Biochemist: A tyrosine in one of the target's loops sits amid the site, with charged residues around it. The target is a DUF4843 domain-containing protein from Bacteroidota, possibly just one domain of it, and the binder is a 76-residue minibinder.

The target reads: MEQNNMLKHYLTIGFIISLIAIIGSCKDDYYDQIGEFYYVNETNYSITYETGLSEFNVAPKSTTVFKEKTRGVGKEVIASNYNVPRAHYGREFTIKFNNVKYLINVKEFDINSVRNIKNFVAEKIGENNYKLTYTFTEADYNRAVTCP

The starting binder reads: QHEREITPEDMFEIAEDMFLDVVEYNGKPSEEALSFAMTRIRSFLARYLDPGEEERALKEIRRRLRRRLRRLQRQQ

Structural biologist: That tyrosine is target Y89, which the binder's I14, M18 and F44 rest against at the outset. Every structure and effect here comes from computed predictions of the interface, not from measurement.

Biochemist: Where does the mutant with E to A at position 54 land relative to the starting design?

Structural biologist: On par, by prediction. In the binder's third helix, glutamate and alanine alike only graze target Y30, so there is little to lose in this pose. The binder shifts, bringing its A46 against Y30. The start remains the working design.

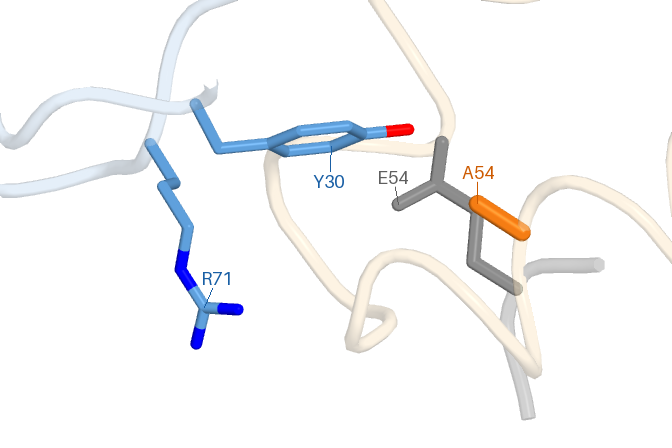
E to A at position 54 beside target Y30 and R71, with the old side chain gray, the new one orange and the target's residues blue. The close-ups each come from a single predicted structure, whose polar contacts are dashed; the text goes by what most predictions agree on, which may be fewer bonds.

Biochemist: What would you expect R to Y at position 40 to do to binding?

Structural biologist: Probably weaken it. R40, in the second helix, forms a salt bridge with target E108. Tyrosine has no positive charge to offer, which may be why this mutant cannot be placed reliably.

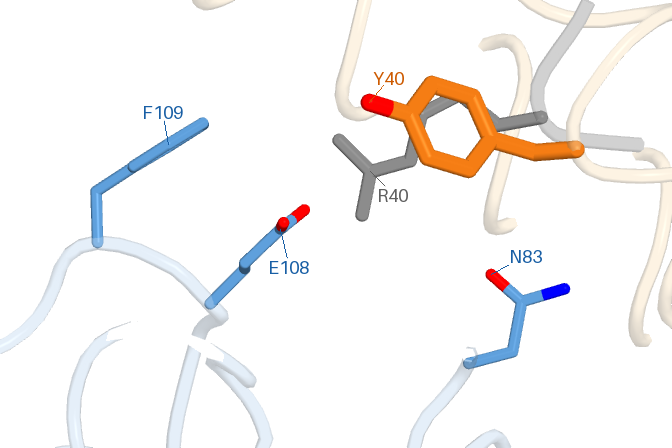
R to Y at position 40, with target N83, E108 and F109.

Biochemist: Good or bad for binding: H to Y at position 2?

Structural biologist: Neither, as modelled. This loop residue hydrogen-bonds to target E55 backbone to backbone, which either amino acid can do. The pose shifts and the binder's R4 and E13 reach target G52 and R91 respectively, with no net benefit.

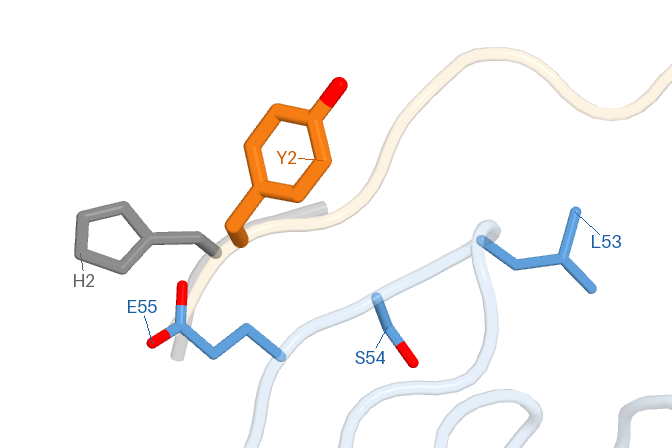
H to Y at position 2, with target L53, S54 and E55.

Biochemist: Where does Y to F at position 25 land against the working design?

Structural biologist: About level in the predictions. Both rings lie against target F109 from the first helix, so the hydroxyl seems dispensable. A shift also puts the binder's R68 near the similarly charged target R91.

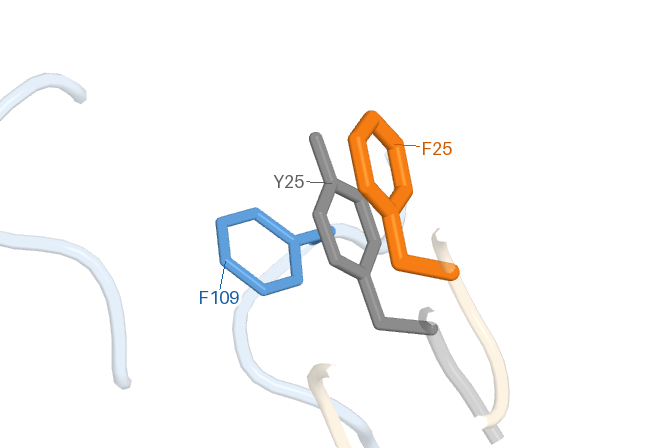
Y to F at position 25, with target F109.

Biochemist: What do you expect from D to E at position 21?

Structural biologist: Much stronger predicted binding, and this becomes the working design. In the first helix, D21 pairs with target K107 and hydrogen-bonds to the backbone of target E108, despite their like charges. Glutamate keeps that hydrogen bond but pairs with target R115, which the binder's D17 gives up. Its extra carbon plausibly allows a better seating: the binder's I6 now meets target L53, its E13 meets target R91, and its I14 moves from target Y89 to G90.

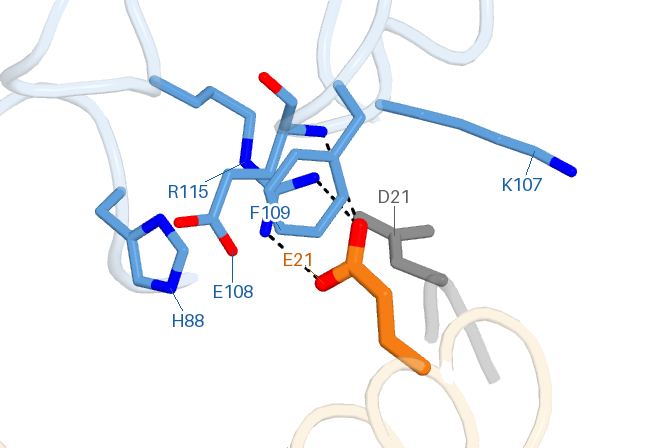
D to E at position 21, with target H88, K107, E108, F109 and R115.

Biochemist: Is E to S at position 54 good or bad?

Structural biologist: Predicted to be very bad. In the new pose E54 has a salt bridge with target R71, whereas short, neutral serine makes no lasting contact. The binder moves, and its I14 leaves target L53, G90 and R91. Alanine was probably tolerated earlier because that bridge had not yet formed.

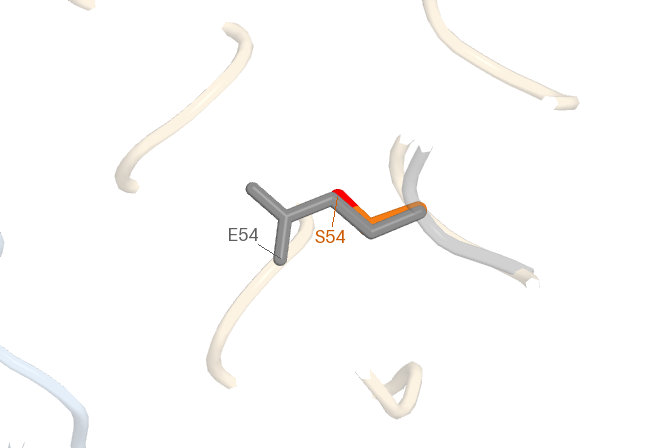
E to S at position 54, with the old binder laid onto the new pose and no target residue near enough to draw.

Biochemist: Where does S to H at position 43 fall?

Structural biologist: On par in the model, so the working design stands. From the second helix, serine hydrogen-bonds to target N83 and the backbone of target R71. The histidine mutant has a backbone hydrogen bond with target Y89 instead, apparently an even trade.

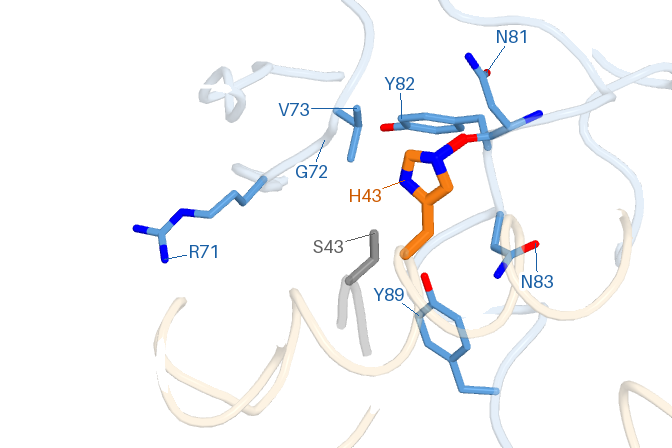
S to H at position 43, with target R71, G72, V73, N81, Y82, N83 and Y89.

Biochemist: What would three swaps together do: T to E at position 39, S to R at position 43 and R to Q at position 47?

Structural biologist: Probably weaken binding. All lie in the second helix. Position 39 loses its faint touch on target V73. R43 leans on target N81 and makes a backbone hydrogen bond with N83, but drops serine's bond to R71. Q47 meets target T70 and N83, giving up arginine's salt bridge with E68 and its contact with P85 and Y89. No single swap can be blamed.

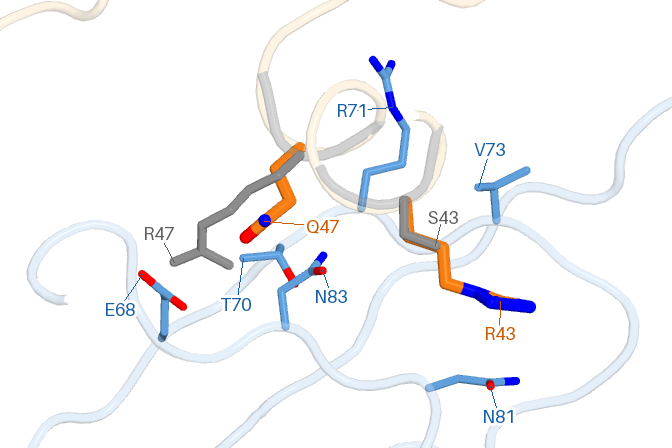
R to Q at position 47 and S to R at position 43, the old binder laid onto the new pose, with target E68, T70, R71, V73, N81 and N83.

Biochemist: Good or bad: R to S at position 4?

Structural biologist: Very bad, by prediction. R4, in the opening loop, lies along target L53 and hydrogen-bonds to the backbones of target G52 and L53. With serine, no trustworthy pose emerges. Serine could still bond through its own backbone, so the long side chain seems to matter.

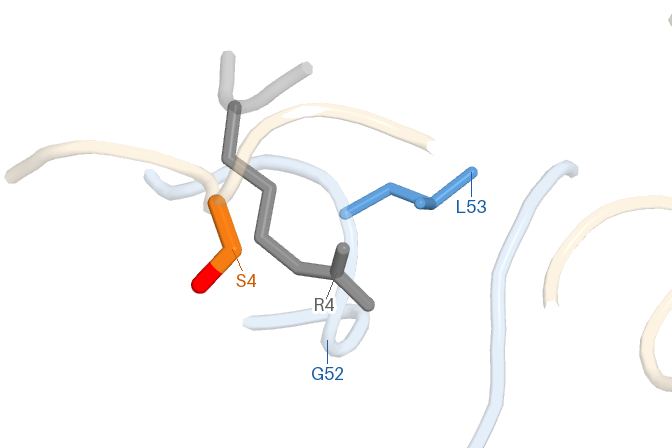
R to S at position 4, the mutant laid onto the earlier pose, with target G52 and L53.

Biochemist: How does E to W at position 13 compare with the working design?

Structural biologist: It is predicted to land far below. E13, in the first helix, rests against target R91 and forms a salt bridge with it. Tryptophan covers target G90 and R91 but cannot pair with the charge. Its bulk may also crowd the neighboring I14, which loses both of those target residues as the binder shifts.

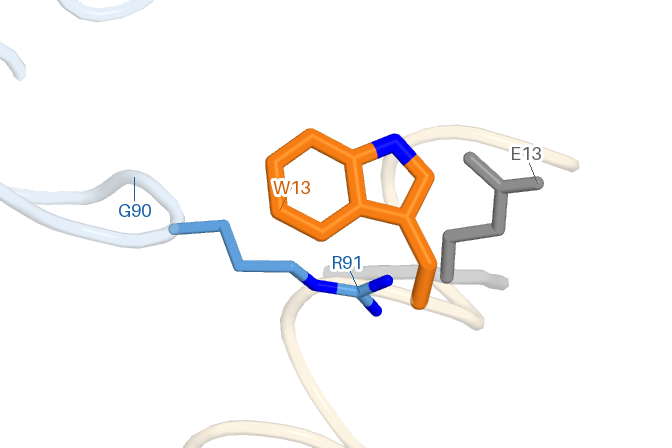
E to W at position 13, with target G90 and R91.

Biochemist: What should R to P at position 47 do to binding?

Structural biologist: Probably weaken it greatly. Proline touches target T70 and R71 in place of arginine's partners E68, P85 and Y89. It also lacks the amide hydrogen a helix needs, so it may distort the second helix. The pose changes, and the binder's opening loop loses its backbone bonds to target L53 and E55.

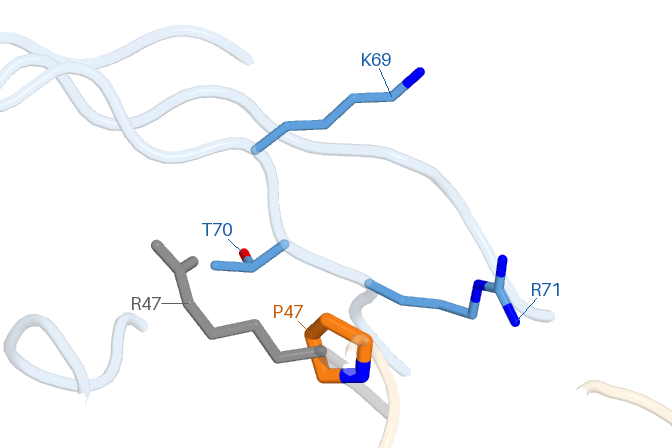
R to P at position 47, the old binder laid onto the new pose, with target K69, T70 and R71.

Biochemist: And E to D at position 54, good or bad?

Structural biologist: Very bad in the predictions. Aspartate keeps the charge and hydrogen-bonds to target Y30, but the salt bridge with target R71 disappears, as does the binder's I14 contact with target L53 and G90. Taken with serine, this suggests the pose needs both charge and reach here.

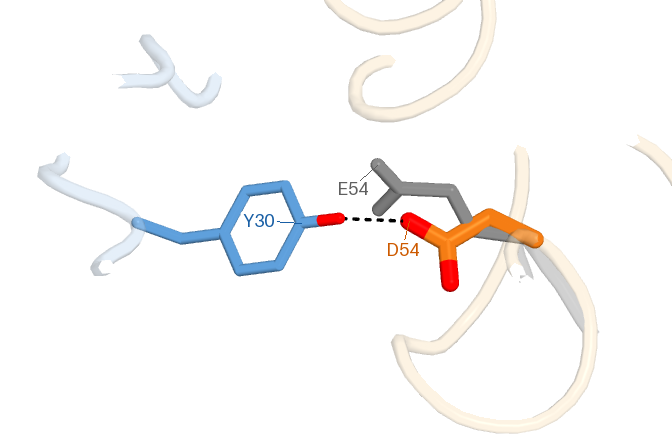
E to D at position 54, the old binder laid onto the new pose, with target Y30.

Biochemist: Where does R to Q at position 42 land?

Structural biologist: Far below the working design, as computed. R42 extends from the second helix to lie against target Y30, and the glutamine mutant finds no dependable pose. A long cationic side chain may suit that aromatic ring and the acidic target D28 nearby.

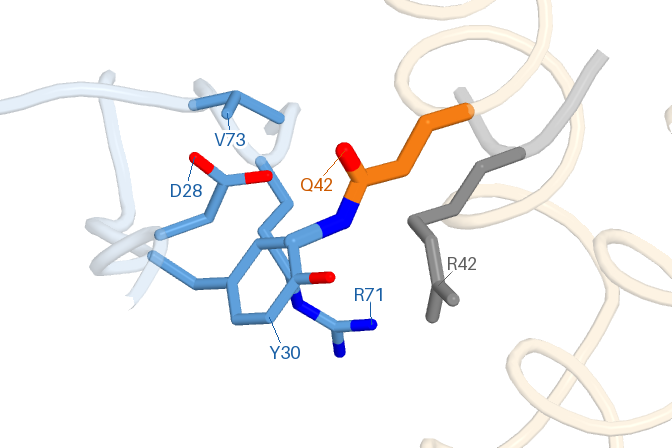
R to Q at position 42, with target D28, Y30, R71 and V73.

Biochemist: What do you expect of S to H at position 43, Y to F at position 48 and D to E at position 50 together?

Structural biologist: Much stronger predicted binding, so all three enter the working design. H43 trades serine's hydrogen bonds for close contact and a backbone bond with target N83. In the same helix, Y48 touches target L53, while the less polar F48 also reaches R86 and Y89. In the following loop, D50 has no stable partner and E50 just brushes target R71. Histidine alone changed little, so the gain presumably needs one or both of the others, but I cannot apportion it.

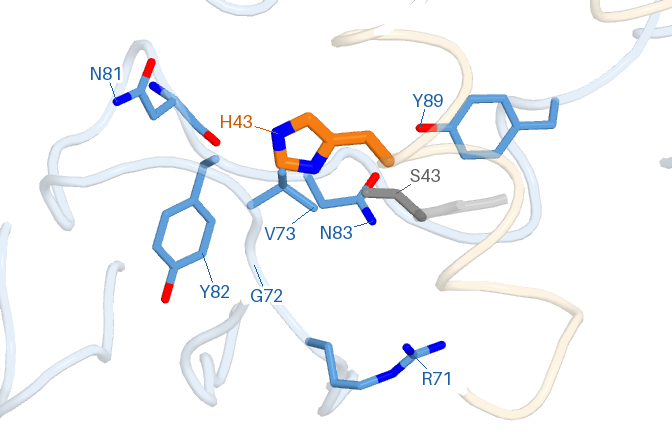
S to H at position 43, with target R71, G72, V73, N81, Y82, N83 and Y89.

Biochemist: Good or bad for binding: E to Y at position 21?

Structural biologist: Predicted to be very bad. Glutamate holds target R115 and the backbone of E108, whereas the tyrosine mutant has no convincing placement. Since aspartate also trails glutamate, this spot appears to want an acid of the right length.

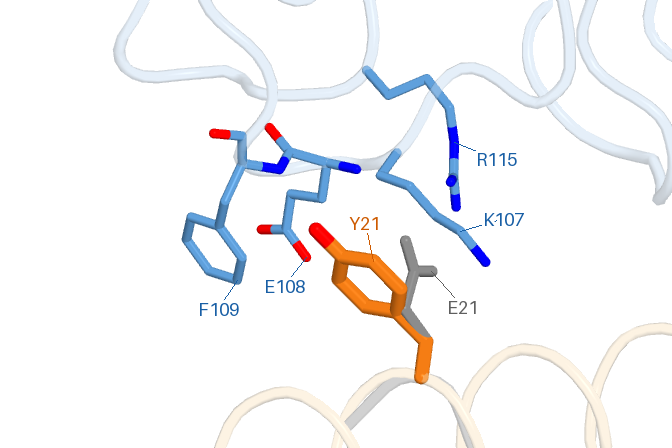
E to Y at position 21, the mutant laid onto the earlier pose, with target K107, E108, F109 and R115.

Biochemist: Where does a mutant with Q to K at position 1, E to A at position 3 and E to D at position 24 land?

Structural biologist: Far below, by prediction. In the working design's opening loop, Q1 rests on target F56 and F66, and E3 touches target S54 and pairs with R86. E24, in the first helix, pairs with target K107. The swaps add a positive charge, remove one acid and shorten another. With no reliable pose for the mutant, their shares remain unclear.

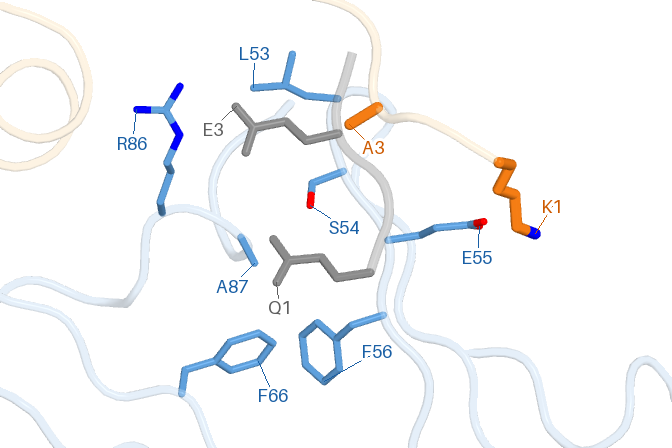
Q to K at position 1 and E to A at position 3, the mutant laid onto the earlier pose, with target L53, S54, E55, F56, F66, R86 and A87.

Biochemist: What would you expect R to H at position 47 to do?

Structural biologist: Probably strengthen binding, and the swap is kept. Histidine gives up the salt bridge with target E68 but still nestles among target T70, N83, P85, R86 and Y89. It retains the hydrogen bonds with V84 and R86, and bonds to N83 itself rather than to its backbone. The binder's R42 also gains hydrogen bonds to target Y30 and the backbone of D29. A compact polar ring may fit this niche better, which suggests the glutamine and proline mutants lost more than a salt bridge.

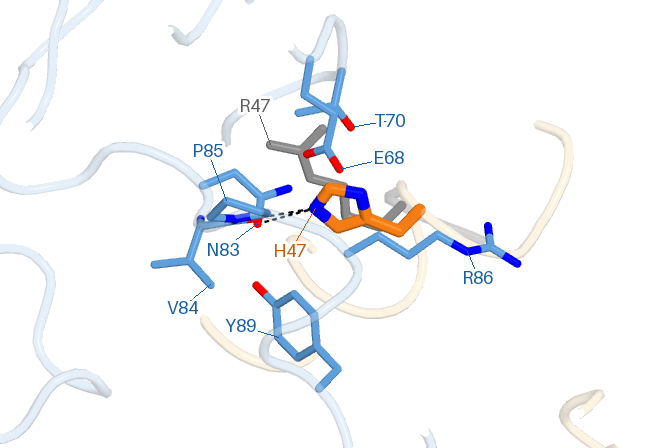
R to H at position 47, with target E68, T70, N83, V84, P85, R86 and Y89.

Biochemist: Which design is best overall?

Structural biologist: That one, with a confidently modelled interface and far better predicted binding than the start. It carries D to E at position 21, S to H at position 43, R to H at position 47, Y to F at position 48 and D to E at position 50.

Its sequence is: QHEREITPEDMFEIAEDMFLEVVEYNGKPSEEALSFAMTRIRHFLAHFLEPGEEERALKEIRRRLRRRLRRLQRQQ

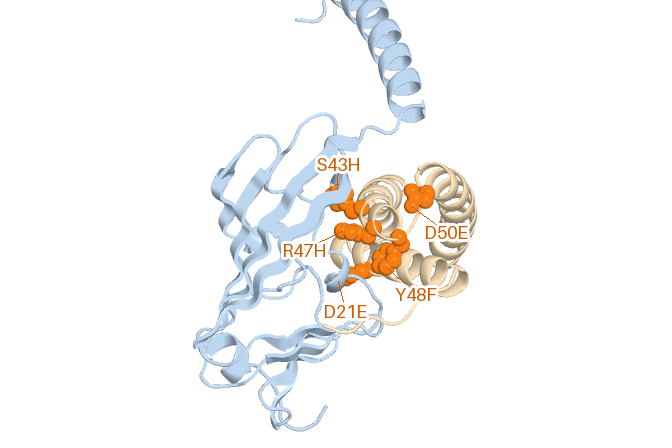
The whole final complex, with the target pale blue, the binder pale orange and side chains that differ from the start as orange spheres.

Biochemist: So what does this target want from a binder?

Structural biologist: The predictions favor glutamates at binder positions 13, 21 and 54, facing target R91, R115 and R71 respectively. They favor arginines at 4, 40 and 42, facing target L53, E108 and the D28 and Y30 patch. At 47 they prefer histidine, tucked between target N83 and Y89.

H43, F48 and E50 are supported only as a group, as are Q1, E3 and E24. The binder's M18 and F44 cover target Y89, though neither is varied here. Position 25 accepts tyrosine or phenylalanine, and position 2 histidine or tyrosine.

The predictions argue against shortening the glutamates at 21 and 54, putting aromatics at 13, 21 or 40, trading the arginines at 4 and 42 for shorter neutral residues, and placing proline at 47.